# Substitutions in a minibinder against an Idiomarina YchJ-like protein

Target sequence, from the Idiomarina YchJ-like middle NTF2-like domain-containing protein: MESHNTCPCGSGKPYRVCCQPLIANKQQACTPEQLMRSRYTAYVVGDLPYIRKTWHRDYCPADLSLEGLPQFIRLQIMSHHHSNNEGYVHFRAFYNTQGELTWMEEQSQFVKLGERWLYTLGDVK

Starting minibinder, 81 residues: DIVIRGIERLEEIIAEAAQDLDDPEGLYFYNKLIAYYLALADIKETGDDNEEVINTIISMLDEFIKRYKRYRRRHHGLHNQ

Predicted structure:
Amino acid sequence: MESHNTCPCGSGKPYRVCCQPLIANKQQACTPEQLMRSRYTAYVVGDLPYIRKTWHRDYCPADLSLEGLPQFIRLQIMSHHHSNNEGYVHFRAFYNTQGELTWMEEQSQFVKLGERWLYTLGDVK
Amino acid sequence: DIVIRGIERLEEIIAEAAQDLDDPEGLYFYNKLIAYYLALADIKETGDDNEEVINTIISMLDEFIKRYKRYRRRHHGLHNQ
Repeated sequence: MESHNTCPCGSGKPYRVCCQPLIANKQQACTPEQLMRSRYTAYVVGDLPYIRKTWHRDYCPADLSLEGLPQFIRLQIMSHHHSNNEGYVHFRAFYNTQGELTWMEEQSQFVKLGERWLYTLGDVK
Repeated sequence: DIVIRGIERLEEIIAEAAQDLDDPEGLYFYNKLIAYYLALADIKETGDDNEEVINTIISMLDEFIKRYKRYRRRHHGLHNQ
């Protein structure tokens, strides 16, 4: 992913000032929304270590793999909220599945441990 | 603007497709057209101008509309003129 390209997360910002600093471990996500955008982008660029690192240890699958994933097209953040050390992001993700538009919708839950936001689990709708 | 034109095109086609919801294949087309609408509407709302994403969605939509039009001819008994 070239750094001057628009970030895959759909923020409208260049990758280098949006998700790249988080994925490159130069910054921490300050909110569940920022974390969700960076995790989505990590799926797009295939950065499995970042996806695993930002997943709460007790929830992260032992067999996490990026094999068989469709082409990611777009992330739509529908709502988000956080207070204290908990938060959520409600989103849709759109995919190209062998020429067909497919999509999923999830409410993802997040916790803050120390200064790090971590993904825990999602309620797929 | 290609996104705005895509949205306007979809609004017309969705209104048409909404007439066939009692047919399972019609419902399939309606739901997919709604998904395209949601994706483009979000791009318009956020102002994201990622050309690769937009061109991918529009290209997929163009092919899908061709499939929808074939379905509509079959379902409504319209044959090639």

The site lay mostly on the target's strands, where Ile73, Phe94, Leu101 and Trp103 formed a hydrophobic patch, with charged Arg74 and Glu100 alongside. Binder helix 2 covered the patch with Ala35, Tyr36 and Ala39, and helix 3 added Ile57 and Met60. Binder Tyr28 and Lys32 engaged target Glu100, while binder Asp42, Ile43, Thr46 and Asp48 gathered around target Arg74.

All structures and binding changes here were computed by a predictive model, and none was measured. Each variant was made from the running best, initially the starting design, and compared with it.

## Asn50Tyr

Asn50Tyr, in a binder loop, was predicted to be tolerated, with no real gain. The tyrosine rested against target Thr6, as the asparagine had. Elsewhere, binder Asp42 and Asp48 lost their salt bridges to target Arg74, while Asp42 found target Arg92 and binder Leu38 reached target Trp103. These shifts may have cancelled out, and the starting design stayed the running best.

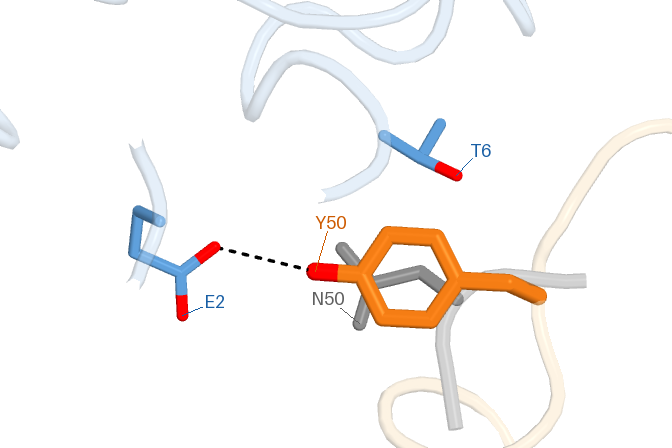
Asn50Tyr, with the old side chain in gray, the new one in orange, and target Glu2 and Thr6 in blue. In every panel, a dashed line is a polar contact in that particular model; the discussion ignores those that don't recur across predictions.

## Ile43Gln and Met60Val

With Ile43Gln in helix 2 and Met60Val in helix 3, the design was far less likely to bind, by the model. Ile43 had leaned on target Arg74, and Met60 had spanned target Ile73, Asn96, Glu100 and Leu101. The variant could not be placed reliably, so its contacts were unknown. Lost hydrophobic surface was a plausible cause, but neither substitution could be singled out. Both were dropped.

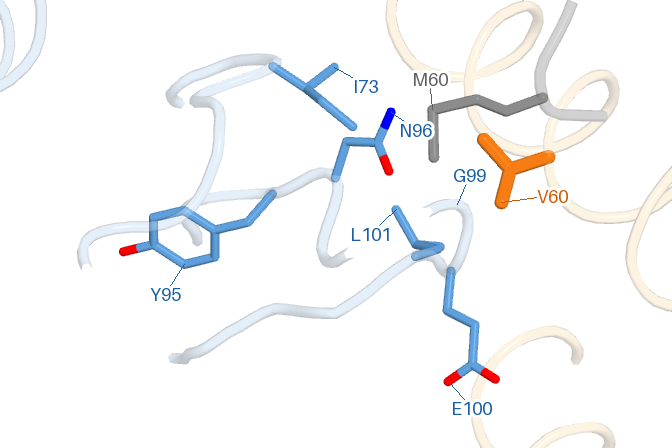
Met60Val near target Ile73, Asn96, Glu100 and Leu101.

## Ala35Ile

Ala35Ile, in helix 2, was predicted to strengthen binding and became the running best. Alanine had reached only target Trp103, whereas isoleucine also met Phe94 and Leu101. The larger aliphatic side chain probably filled space over the hydrophobic patch, outweighing a lost contact between binder Met60 and target Ile73.

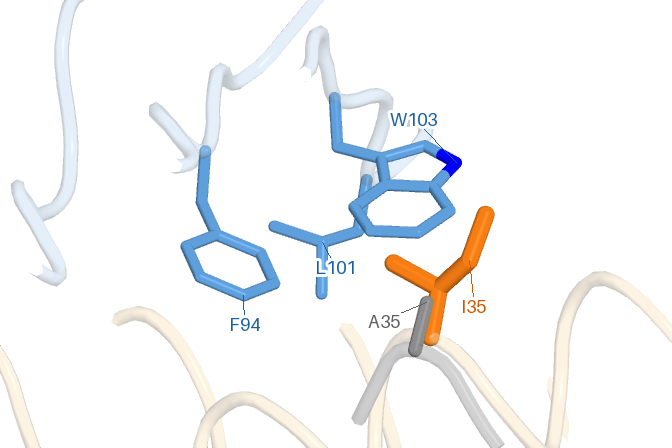
Ala35Ile with target Phe94, Leu101 and Trp103.

## Met60Gln

The model predicted weaker binding for Met60Gln in helix 3, so methionine stayed. It had lain against target Asn96, Glu100 and Leu101, while glutamine only grazed those residues and Gly99. Since the two side chains are similar in length, the likely problem was a polar amide where a nonpolar thioether had fitted.

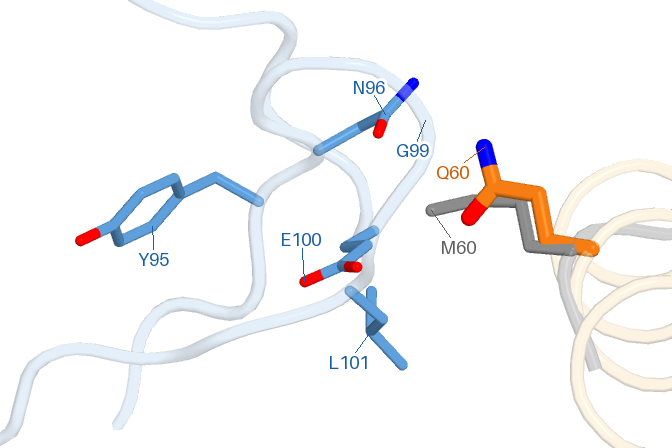
Met60Gln beside target Asn96, Gly99, Glu100 and Leu101.

## Ala39Tyr and Met60His

Combining Ala39Tyr in helix 2 with Met60His in helix 3 was predicted to be very damaging. Tyrosine kept alanine's contact with target Phe94 and added Ile73, Arg74 and Leu101. Histidine gave up methionine's contacts and sat against target Gly99, hydrogen bonding to its backbone. Crowding by the tyrosine, lost methionine packing, or both could have been responsible. The pair was not kept.

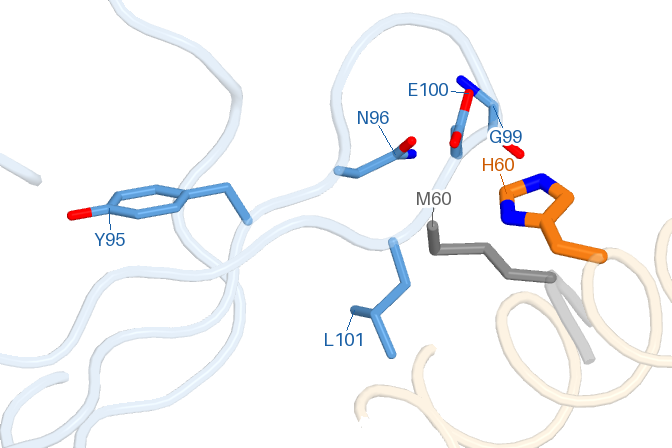
Met60His near target Asn96, Gly99, Glu100 and Leu101.

## Ile35Glu and Tyr36Asn

Predicted binding fell sharply with Ile35Glu and Tyr36Asn, neighbours in helix 2. Glutamate lost target Phe94 and only brushed Leu101 and Trp103, and asparagine kept little of tyrosine's contact with Leu101. Binder Lys32 also lost its hydrogen bond to the target Leu101 backbone. Polar groups are costly to strip of water, and together these probably covered the hydrophobic patch poorly. Neither was carried forward.

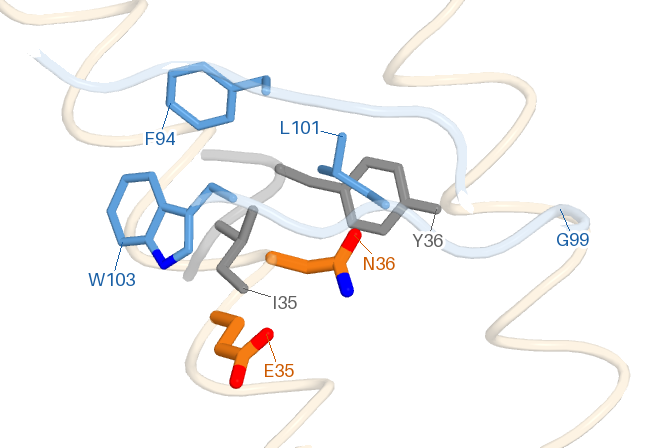
Ile35Glu and Tyr36Asn with target Phe94, Gly99, Leu101 and Trp103.

## Tyr36Trp and Asp42Leu

Tyr36Trp with Asp42Leu, both in helix 2, was predicted to weaken binding greatly and was set aside. Tryptophan still met target Leu101. Leucine gave up aspartate's salt bridge to target Arg74 and lay against Arg92, Phe94 and Trp103. Meanwhile, binder Ile35 lost target Phe94 and Leu101, and binder Lys32 lost its bond to the Leu101 backbone. The helix appeared to have shifted, making new hydrophobic contacts at the expense of existing ones.

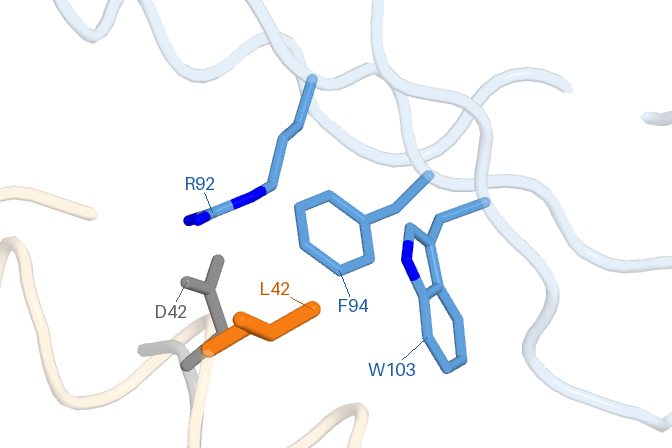
Asp42Leu with target Arg92, Phe94 and Trp103, the old binder laid onto the new pose.

## Asp42Ala and Asp48Asn

Asp42Ala in helix 2 and Asp48Asn in the following loop left predicted binding about the same. Both salt bridges to target Arg74 disappeared. Ala42 still touched target Gln76 and made a backbone hydrogen bond to Arg74, while Asn48 turned to target Ser11 and Gly12. Binder Asp49 now paired with Arg74, which may have compensated. The running best did not change.

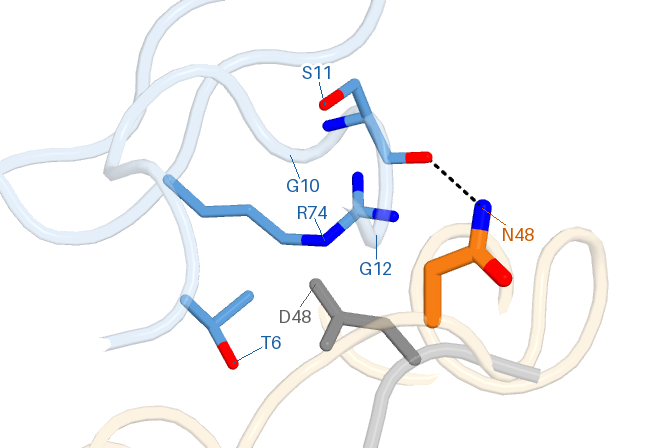
Asp48Asn among target Thr6, Ser11, Gly12 and Arg74.

## Ala39Met

Ala39Met, in helix 2, made the design less likely to bind, by the model, and was not kept. Methionine added target Arg74 and Leu101 to alanine's contact with Phe94, and binder Met60 traded target Glu100 for Ile73. Touching more of the target did not help, and the contacts did not reveal why.

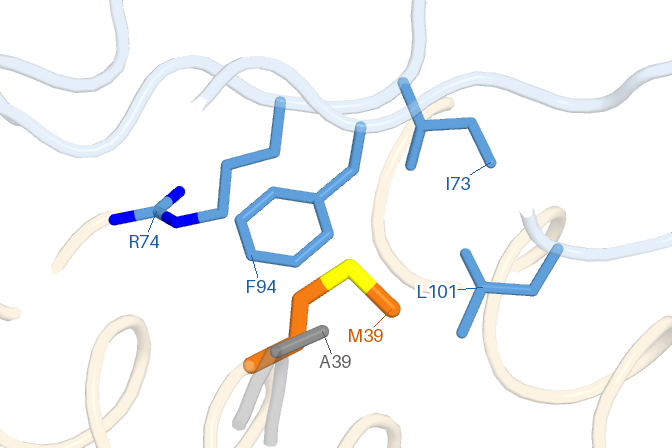
Ala39Met with target Ile73, Arg74, Phe94 and Leu101.

## Ala39Leu

At the same position, Ala39Leu was predicted to be tolerated without benefit, so alanine stayed. Leucine met target Arg74, Phe94 and Leu101, just as methionine had, with the same shift at binder Met60. The difference may have lain in shape, with compact leucine easier to accommodate than the longer methionine.

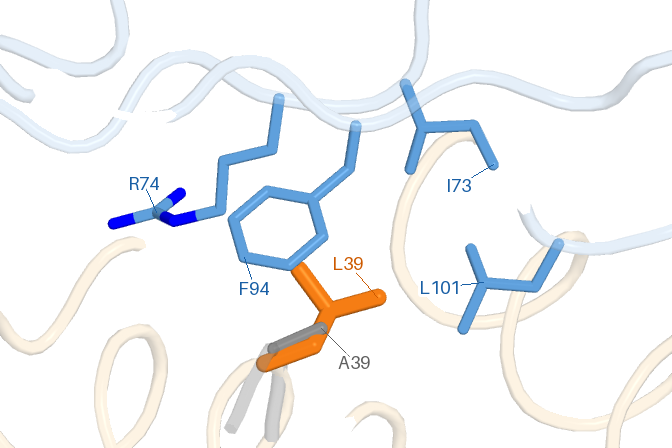
Ala39Leu with target Ile73, Arg74, Phe94 and Leu101.

## Met60Asn

A large loss of binding was predicted for Met60Asn in helix 3, and it was discarded. Asparagine only skimmed target Asn96 and Gly99, losing methionine's contacts with Glu100 and Leu101. It is polar like glutamine but shorter, and it fared worse, suggesting that reach mattered here as well as nonpolar character.

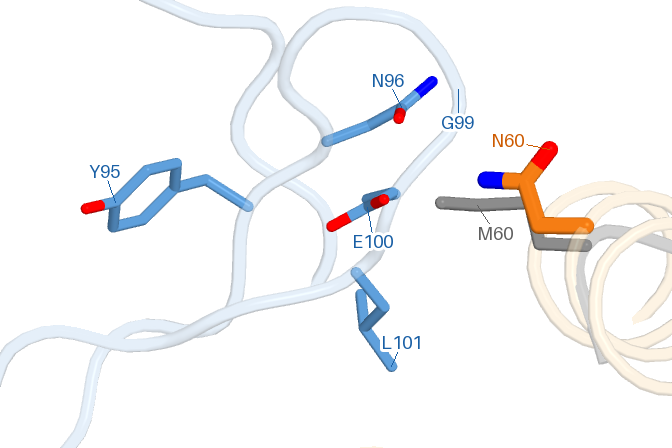
Met60Asn near target Asn96, Gly99, Glu100 and Leu101.

## Gln19Leu

Gln19Leu, in helix 1, made no appreciable difference to predicted binding. Neither side chain had a lasting contact with the target, so the change in polarity presumably had little to act on. Glutamine was retained.

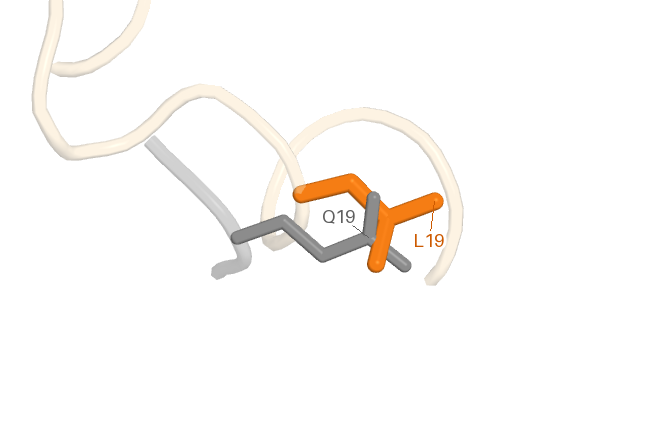
Gln19Leu, with no target residue close enough to be drawn.

## Thr46Val

Thr46Val, in helix 2, was predicted to be advantageous and joined Ala35Ile in the running best. Threonine had hydrogen bonded to target Arg74. Valine, similar in shape but without the hydroxyl, made only glancing contact with target Gly10, Ser11, Gly12 and Arg74. Nearby, binder Asp48 and Asn50 gained hydrogen bonds to target Thr6, and Asp48 met target Gly12. The benefit may therefore have been indirect, through better seating of the binder loop.

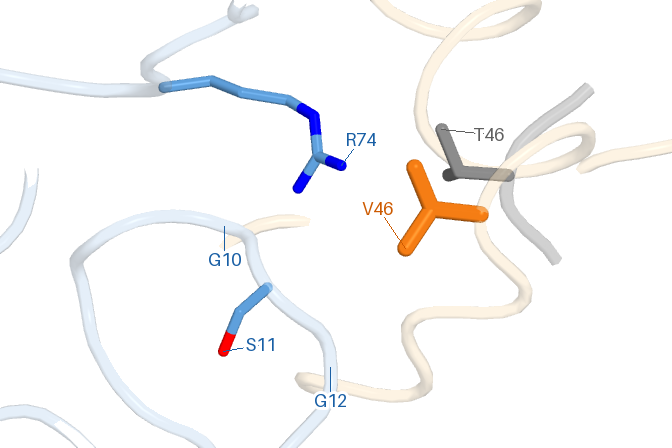
Thr46Val beside target Gly10, Ser11, Gly12 and Arg74.

## Leu38Thr and Arg67Lys

With Leu38Thr in helix 2 and Arg67Lys in helix 3, the design was more likely to bind, by the model, and both were carried forward. Threonine kept leucine's contacts with target Phe94 and Trp103, and lysine kept arginine's salt bridge to target Glu100. Elsewhere, target Thr102 gained a hydrogen bond from binder Lys32 and a contact with binder Ile35, and binder Phe64 reached Glu100. Smaller side chains may have let the helices settle closer, though neither substitution was tested alone.

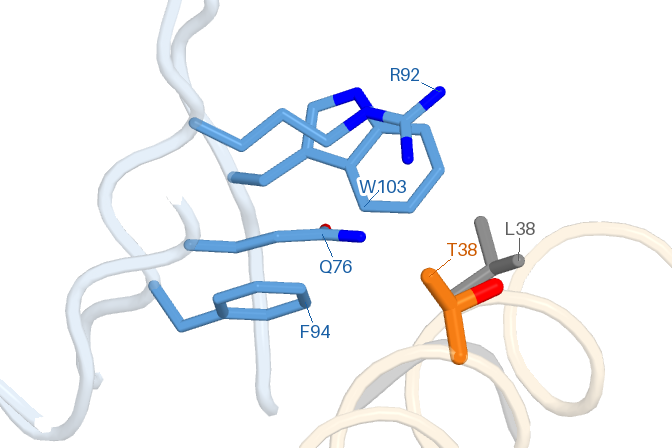
Leu38Thr with target Gln76, Arg92, Phe94 and Trp103.

## Lys67Glu

The helix 3 charge reversal Lys67Glu was predicted to be roughly neutral. The salt bridge to target Glu100 vanished, and glutamate found no stable partner. That bridge apparently contributed little, perhaps because binder Tyr28 and Lys32 already engaged Glu100. The running best kept lysine.

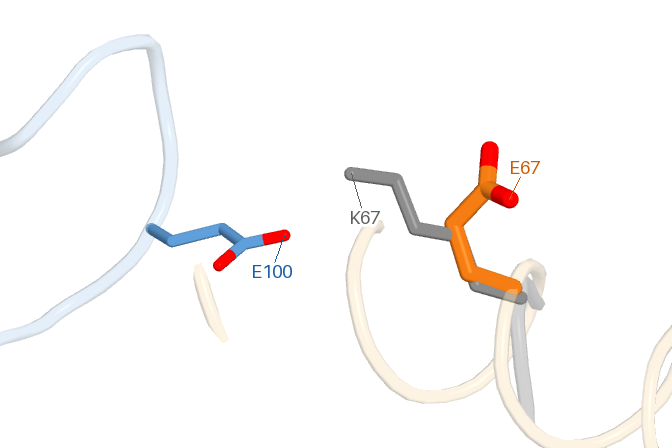
Lys67Glu and target Glu100.

## Tyr36Glu

Tyr36Glu, in helix 2, was predicted to weaken binding, so tyrosine stayed. It had both rested on target Leu101 and hydrogen bonded to its backbone. Glutamate kept the contact without the bond, and binder Lys32 lost its hydrogen bonds to target Leu101 and Thr102. A carboxylate probably suited this spot poorly, beside a hydrophobic leucine and near the target's acidic Glu100.

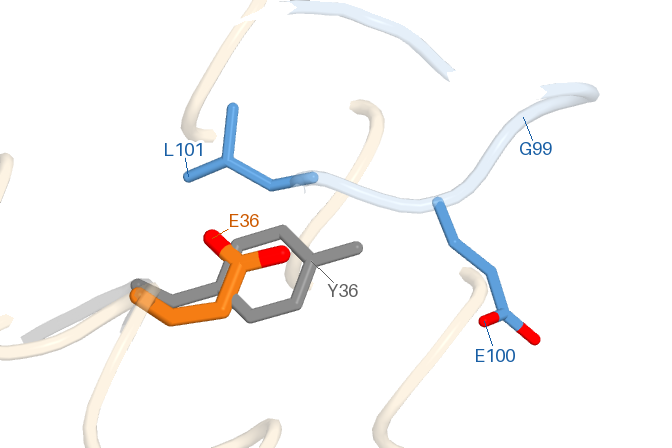
Tyr36Glu with target Gly99, Glu100 and Leu101.

## Thr38Trp and Ala39Lys

Together, Thr38Trp and Ala39Lys in helix 2 were predicted to be severely damaging and were rejected. Both original residues had touched target Phe94, and Thr38 also met Trp103. The model found no trustworthy arrangement for the new complex. A bulky ring, a charge over the hydrophobic patch, or both may have prevented a fit.

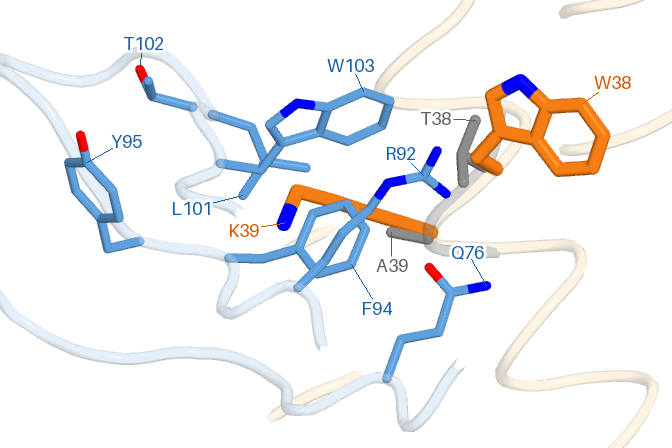
Thr38Trp and Ala39Lys near target Arg92, Phe94, Leu101 and Trp103, the variant laid onto the earlier design's pose.

## The overall best design

The best design carried Ala35Ile, Leu38Thr, Thr46Val and Arg67Lys. It had a confidently modelled interface and was predicted to be far more likely to bind than the start.

Its sequence: DIVIRGIERLEEIIAEAAQDLDDPEGLYFYNKLIIYYTALADIKEVGDDNEEVINTIISMLDEFIKKYKRYRRRHHGLHNQ

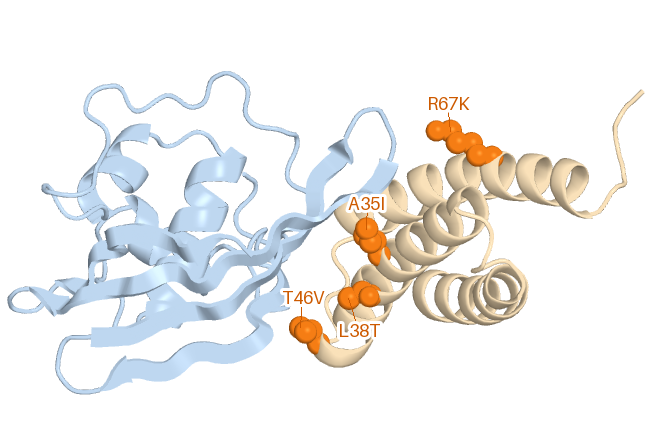
The whole final complex, with the target in pale blue, the binder in pale orange, and Ala35Ile, Leu38Thr, Thr46Val and Arg67Lys as orange spheres.

## What this target wants from a binder

The predictions favored well-fitted nonpolar cover over target Phe94, Leu101 and Trp103. Isoleucine served better than alanine at binder position 35. At 36, tyrosine supplied both a ring against target Leu101 and a hydrogen bond to its backbone. At 60, long, nonpolar methionine was preferred, and every variant replacing it fared worse. Binder positions 38 and 39 did well with modest side chains: threonine at 38, and alanine or leucine at 39.

Around this core, the favored design had binder Lys32 bonded to target Glu100, Leu101 and Thr102, acidic residues near target Arg74, and valine at binder position 46. Individual salt bridges seemed less important. The one from binder position 67 was dispensable, and those from 42 and 48 could go when a neighbouring aspartate took over. Binder positions 19 and 50 tolerated the substitutions tried.

The predictions argued against polar amides at binder position 60, glutamate at 36 and methionine at 39. Less certainly, because the evidence came from paired substitutions, they also disfavored charge at 35 or 39, large rings at 38 or 39, and tryptophan at 36 combined with leucine at 42.